# A minibinder at a strand of cyclic pyranopterin monophosphate synthase

An isoleucine on one strand of the target, cyclic pyranopterin monophosphate synthase from Pseudomonadota, offers a partner both a backbone for hydrogen bonding and a nonpolar side chain for packing. A 71-residue minibinder lays its own first strand alongside it. All structures here are computed rather than measured, as is every judgment that a replacement strengthens, weakens or preserves binding.

Target sequence: MNAIVSNSQLTHFDASGQAHMVDVGQKSETHRIAVASGQIRMSAAAFEQLQPERNKKGDVLAIARIAAISGCKQTSQLIPLCHPLGLTRVAVDFIIDASLFSVSVQVTAETFGRTGVEMEALTGVTVGLLTIYDMLKAVDKGMCIENVHLLRKAGGKSGDWVHSNDANDTNDTNDQ

Starting binder: MILRISVTQDRGKIEAVLAEFFAENPDLGPDDVTITEVDHGDTVTYIVEFLNAEKNTKQAIDLARRLAALQ

A model of the two together, with the target as the first chain:
Amino acid sequence: MNAIVSNSQLTHFDASGQAHMVDVGQKSETHRIAVASGQIRMSAAAFEQLQPERNKKGDVLAIARIAAISGCKQTSQLIPLCHPLGLTRVAVDFIIDASLFSVSVQVTAETFGRTGVEMEALTGVTVGLLTIYDMLKAVDKGMCIENVHLLRKAGGKSGDWVHSNDANDTNDTNDQ
Amino acid sequence: MILRISVTQDRGKIEAVLAEFFAENPDLGPDDVTITEVDHGDTVTYIVEFLNAEKNTKQAIDLARRLAALQ
């Protein structure tokens, strides 16, 4: 059964239309980075619990940071067609917005390898936000996780990419 | 960690709050806080960000409360 060969731009389907892991065996190893972000919106009461003095169960953001790192590391176990890879760096940054009662998380993932790390960054964000939800759900079950997206990636064959929203708003900084 | 608050208020009032805050917290200064103007056409919102909030959590929360009081 080798009469049908697909040259589809979609990479997770083979010539017969079945799901497959992309073959990366011929790719060279390069330095690769991805940055993703997302946010969780909550009530004022839940937001108040982010202060360590107000929440005796522990520091919510410290736990979320660890969970985000763990999420990055477990990506190939959760996203079936992603290749296992060795991360060389994970950084987690928070913005706490007192006007919106929200927490934004940004995850930077880096590797030296044959495939990009955008799924690792996205998974880290998602698991970090889910952990904030879990820690605060007794106060606010209505919290909303939103705007999970890739901010940028660099390295690899497909080149560099930057999200257009962030390029227009806040990415215009001097970094010389 | 950044603590952010958005304030729809006259910039002069925001700067007055910051001046009082810095006077009461002499180890902090303009390098610890940023103000970004967002023009919506018929209104202007100022995004105030306290940088490295994990080092000065009580002061960051205090500033956010003072700025929220302008609303």

Each step modifies the parent, meaning the best design so far, and only predicted improvements are carried forward.

## The paired strand and the flanking helix

Step 1 changes binder Arg4 to Tyr. In the first strand, the arginine lies against target Ile95 and Asp97, while its backbone hydrogen-bonds to those of Ile96 and Ala98. Set against the parent, the variant is predicted to bind far more weakly. It has no reliable bound position. Tyrosine could make the same backbone bonds, so the side chain probably matters: arginine offers a flexible stem to Ile95 and a positive charge near Asp97.

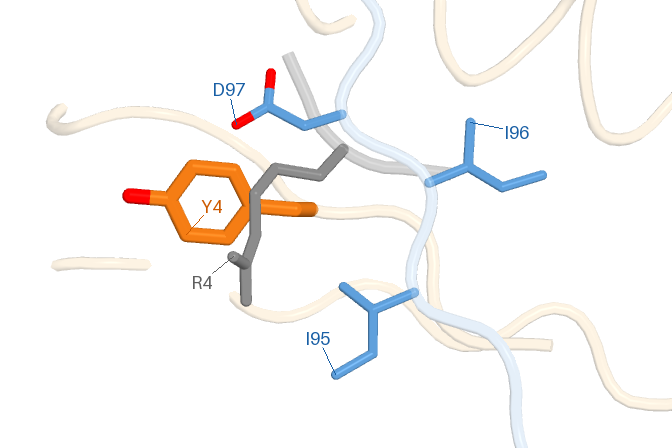
Binder Arg4 to Tyr, with the old side chain gray, the new one orange, and target Ile95, Ile96 and Asp97 blue. The close-ups each come from a single predicted structure, whose polar contacts are dashed; a bond that most other predictions lack is treated as absent in the text.

Step 2 combines Arg4 to Trp with Ser6 to Tyr. Farther along the same strand, the serine makes a backbone hydrogen bond to target Ser99. With this pair included, the binder is expected to fall far short of the parent. Its placement becomes uncertain. Two large rings may crowd the strand pairing, although their effects cannot be separated.

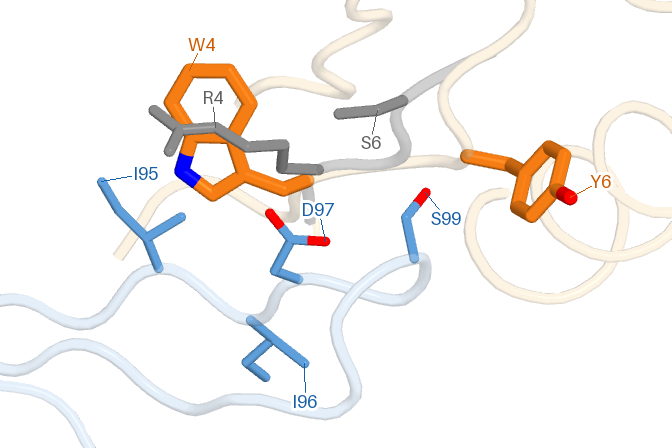
Arg4 to Trp and Ser6 to Tyr, overlaid on the parent's pose beside target Ile95, Ile96, Asp97 and Ser99.

Step 3 changes Ala64 to Gln in the binder's second helix, where alanine only grazes target Ala98. Relative to the parent, the computed outcome is a wash. Glutamine rests more fully against Ala98, and binder Leu3 meets target Ile96, but these added contacts bring no evident benefit.

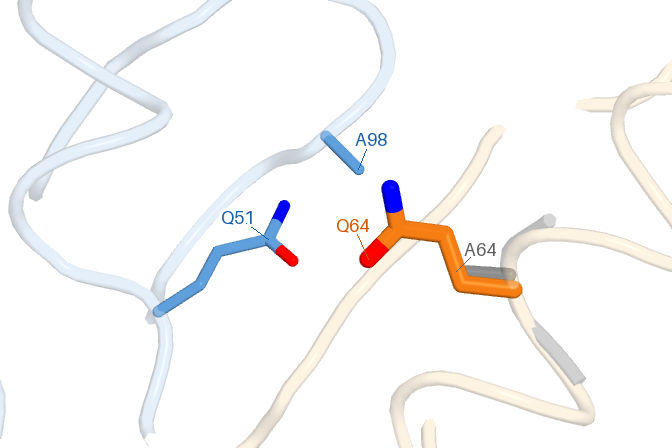
Ala64 to Gln, with target Gln51 and Ala98.

Step 4 changes Arg65 to Tyr on that helix, removing a positive charge close to the likewise positive target Arg54. Compared with the parent, this variant is modelled as a weaker binder. Tyrosine just brushes target Glu48 and Gln51, and binder Ile2 loses its packing against target Ile95. Relieving repulsion should help in principle, so the ring may fit poorly here.

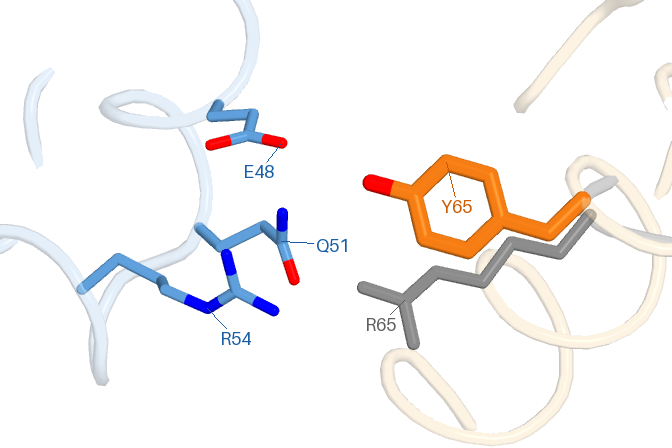
Arg65 to Tyr, with target Glu48, Gln51 and Arg54.

Step 5 pairs Arg4 to Ala with Ser6 to Thr, at the positions facing the target from Ile95 to Ser99. As long as both are present, the binder is predicted to underperform the parent badly. No dependable complex emerges. Alanine lacks arginine's reach and charge, a plausible cause, though threonine may contribute.

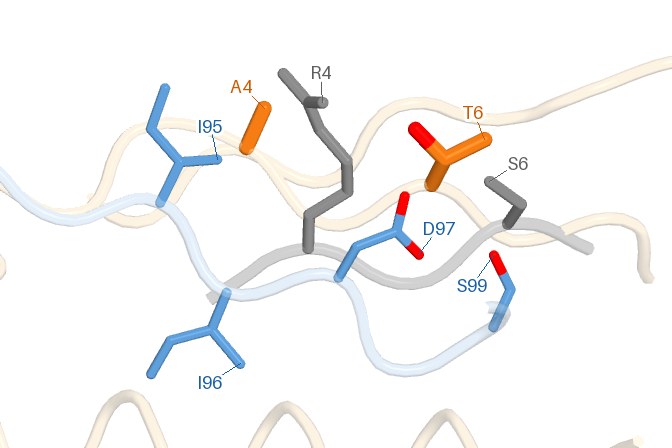
Arg4 to Ala and Ser6 to Thr, with target Ile95, Ile96, Asp97 and Ser99.

Step 6 changes Arg4 to His, exchanging only the side chain that covers target Ile95 and Asp97. The predicted result, with the parent as reference, is a large loss. The bound arrangement is unresolved. Histidine is shorter and mostly uncharged at neutral pH, so it probably complements the aspartate poorly.

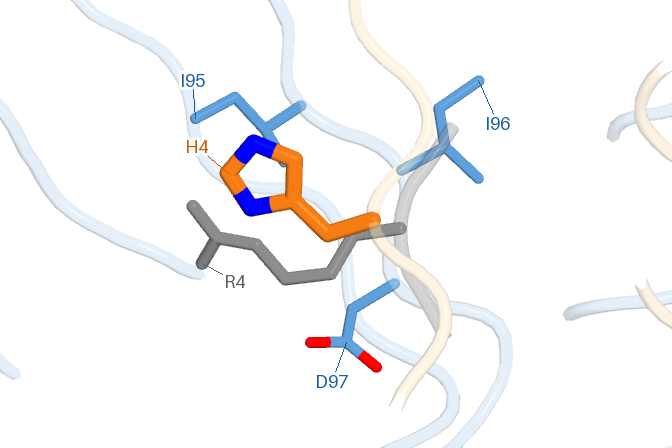
Arg4 to His, overlaid on the parent's pose beside target Ile95, Ile96 and Asp97.

Step 7 changes Lys58 to Arg in the second helix, where lysine makes glancing contact with target Glu53. Variant and parent are expected to bind about equally. Arginine skims target Gln51 instead, remaining peripheral. Binder Ile2 again loses its packing with target Ile95, which suggests that this loss alone does not explain step 4.

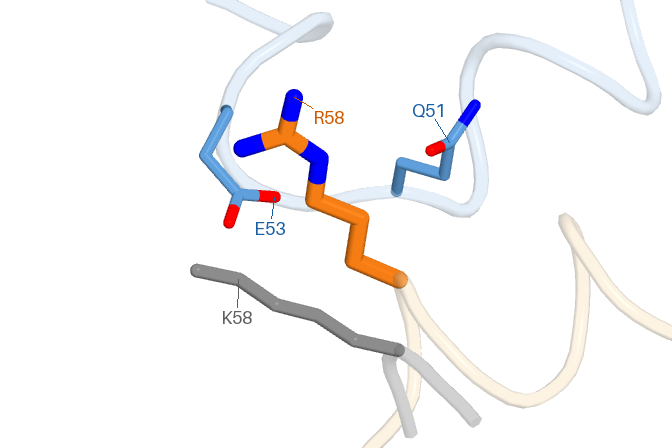
Lys58 to Arg, with target Gln51 and Glu53.

Step 8 changes Ile2 to Leu. This first-strand isoleucine leans on target Ile95 and shares backbone hydrogen bonds with Phe94 and Ile96. With leucine in place, the binder is predicted to trail the parent. It cannot be positioned with confidence. Isoleucine branches next to the backbone and favors extended strands, so its isomer may support the pairing less well.

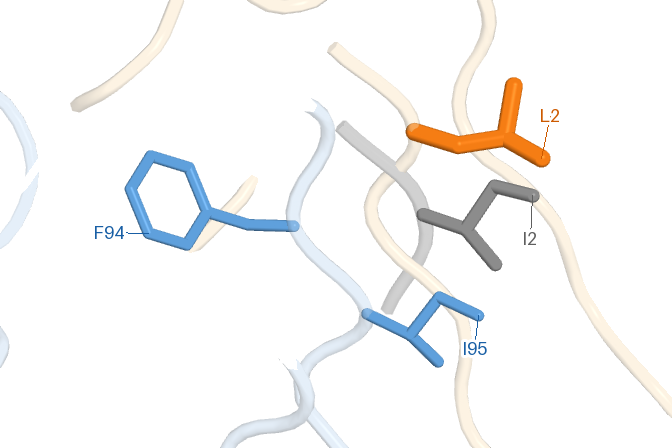
Ile2 to Leu, with target Phe94 and Ile95.

## The rim of the interface

Step 9 changes Lys58 to Pro, removing the charged side chain that lightly touches target Glu53. Against the parent, computed binding comes out about even. Proline keeps the same faint contact. It often disrupts helices, and the contacts do not explain why it is tolerated here. The starting design remains the parent.

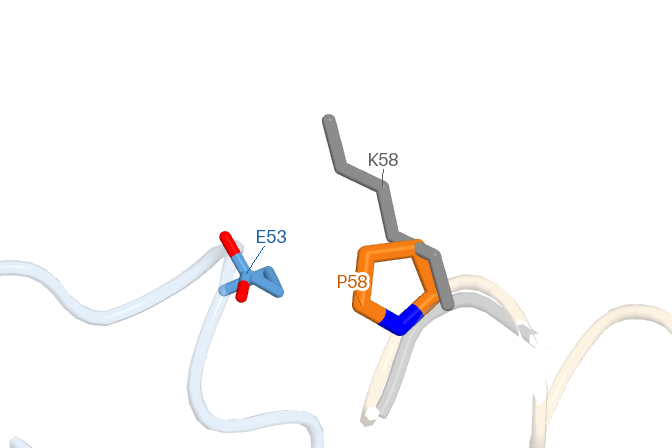
Lys58 to Pro, with target Glu53.

Step 10 changes Ala68 to Arg near the end of the second helix, where alanine has no persistent target contact. The variant is predicted to bind more tightly than the parent and takes its place. Arginine hydrogen-bonds to the backbone of target Ala98 and lies against Phe101, its length apparently bridging a gap that alanine cannot. Elsewhere, binder Met1 and Leu3 gain packing with target Phe94 and Ile96, respectively, while binder Ile2 loses its packing with Ile95.

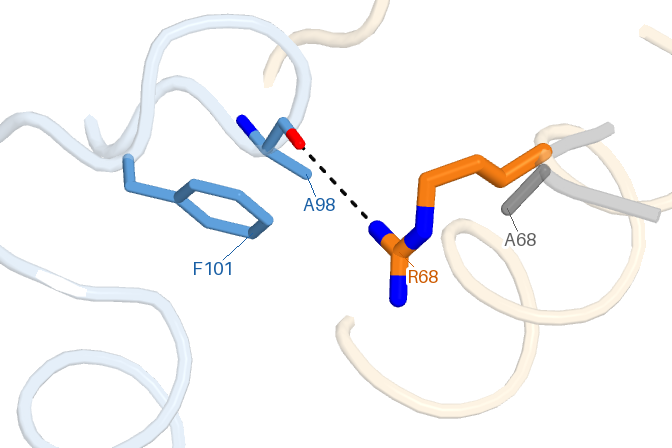
Ala68 to Arg, with target Ala98 and Phe101.

## Around target Ile96

Step 11 combines Leu3 to Val with Glu49 to Asp. The leucine sits against target Ile96, whereas the glutamate, in the binder's third strand, has no lasting target contact. Carrying both, the binder is expected to outbind the parent, and both are kept. Valine still meets Ile96, and aspartate stays out of the interface. Valine's preference for strands may help, but the unchanged contacts neither explain the gain nor assign it to one replacement.

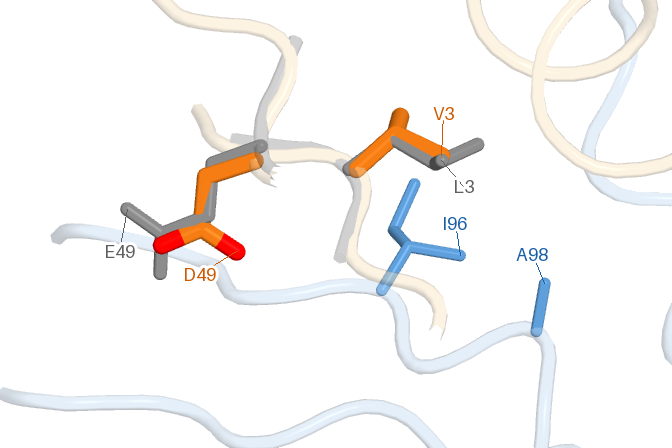
Leu3 to Val and Glu49 to Asp, with target Ile96 and Ala98.

Step 12 changes Arg4 to Val, opposite target Ile95 and Asp97. Judged against the new parent, the modelled outcome is a large loss. No trustworthy binding geometry is found. Valine suits strands well, so this position seems to need more, most likely arginine's combination of length and charge.

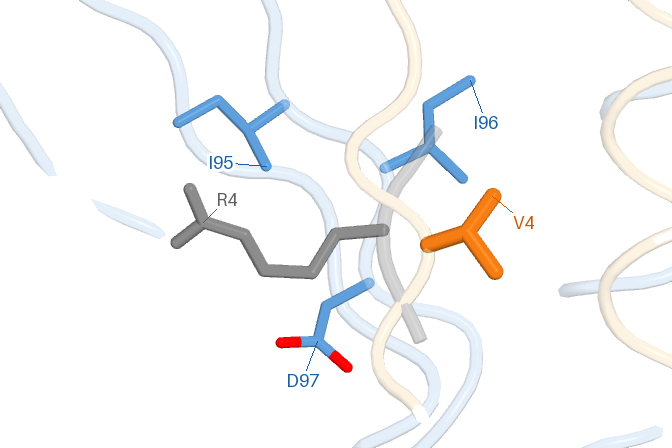
Arg4 to Val, overlaid on the parent's pose beside target Ile95, Ile96 and Asp97.

## The surface around target Gln51

Step 13 changes Ile61 to Phe in the second helix, where isoleucine rests against target Gln51. Beside the parent, this variant is the tighter predicted binder, and it is carried forward. The ring retains Gln51 and reaches target Phe47, Leu50 and Ile96, probably burying a nonpolar patch beyond isoleucine's reach. Binder Arg65 also gains a hydrogen bond to Gln51, while binder Met1 loses its packing with target Phe94.

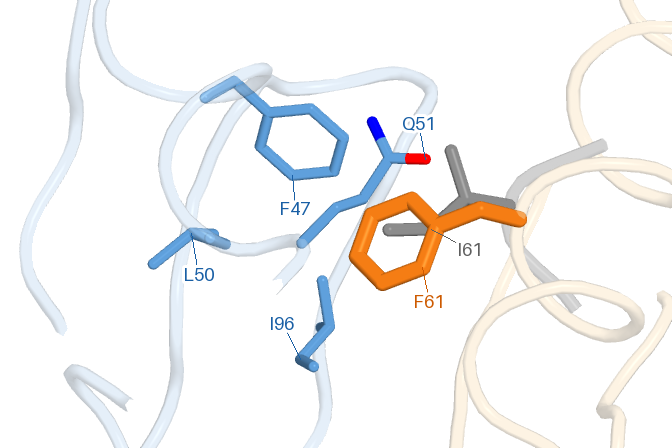
Ile61 to Phe, with target Phe47, Leu50, Gln51 and Ile96.

Step 14 combines Phe61 to Glu with Arg65 to Gly. The phenylalanine covers that patch, and the arginine bonds to target Gln51 near Arg54. With these replacements included, the binder is predicted to lag far behind the parent. It finds no well-defined position on the target. Burying a carboxylate among nonpolar groups is costly, and glycine can loosen a helix, so either or both may be responsible.

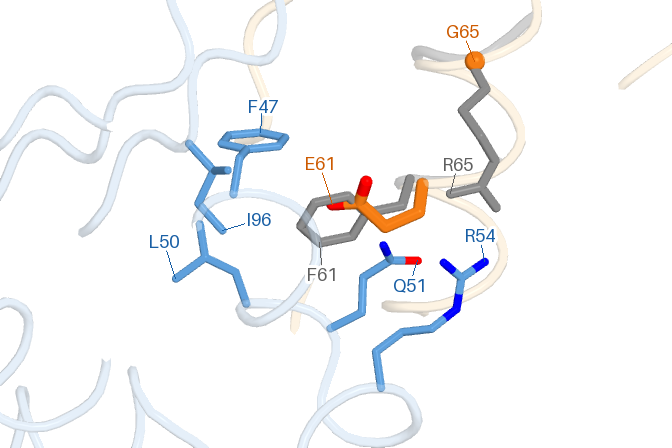
Phe61 to Glu and Arg65 to Gly, overlaid on the parent's pose beside target Phe47, Leu50, Gln51, Arg54 and Ile96.

Step 15 changes Arg65 to Ser, replacing the side chain that bonds to target Gln51 and lies close to Arg54. Taking the parent as the comparison, the predicted outcome is a wash, so arginine stays. Serine makes no stable target contact, and relief of repulsion may offset the lost bond. This tolerance suggests that step 14 reflects more than the absence of arginine.

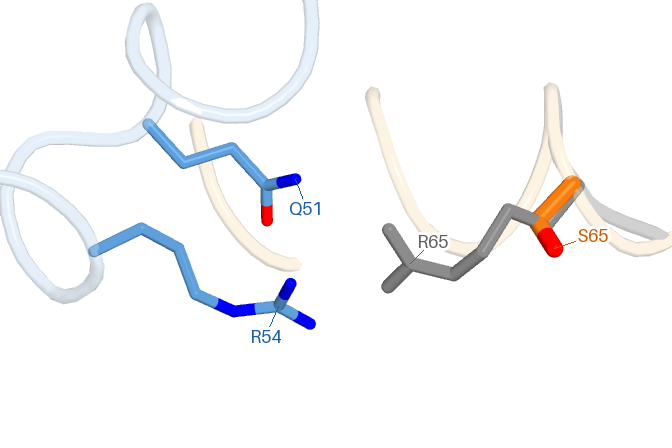
Arg65 to Ser, with target Gln51 and Arg54.

## The whole interface

The best design is the variant from step 13, predicted to bind far better than the start. It carries Leu3 to Val, Glu49 to Asp, Ile61 to Phe and Ala68 to Arg.

Final binder: MIVRISVTQDRGKIEAVLAEFFAENPDLGPDDVTITEVDHGDTVTYIVDFLNAEKNTKQAFDLARRLRALQ

Its interface is modelled with confidence. In this complex, binder Ile2 does meet target Ile95, and binder Ile5 rests against target Ala98.

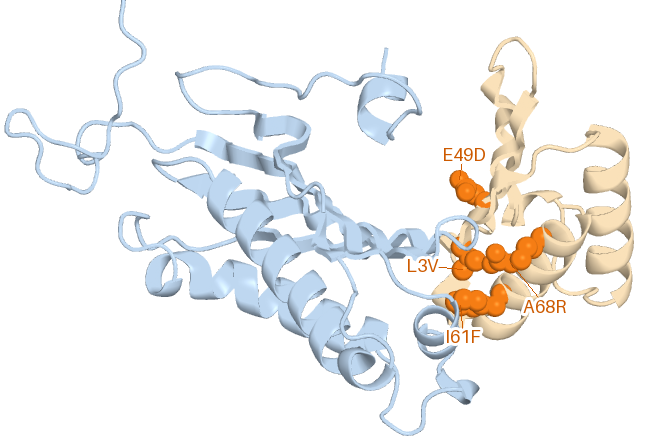
The final complex, with the target pale blue, the binder pale orange, and side chains that differ from the start as orange spheres.

The predictions favor a binder strand paired with the target from Phe94 to Ser99, with isoleucine at position 2, a nonpolar residue at 3 and, above all, arginine at 4. On the binder's helix, they favor phenylalanine at 61 to cover target Phe47, Leu50 and Ile96, and a long hydrogen-bond donor, arginine, at 68 to reach target Ala98 and Phe101. Binder positions 58 and 64 tolerate the replacements tried, and 65 accepts serine. The predictions argue against replacing Arg4, against leucine at 2 or tyrosine at 65, and against combining glutamate at 61 with glycine at 65.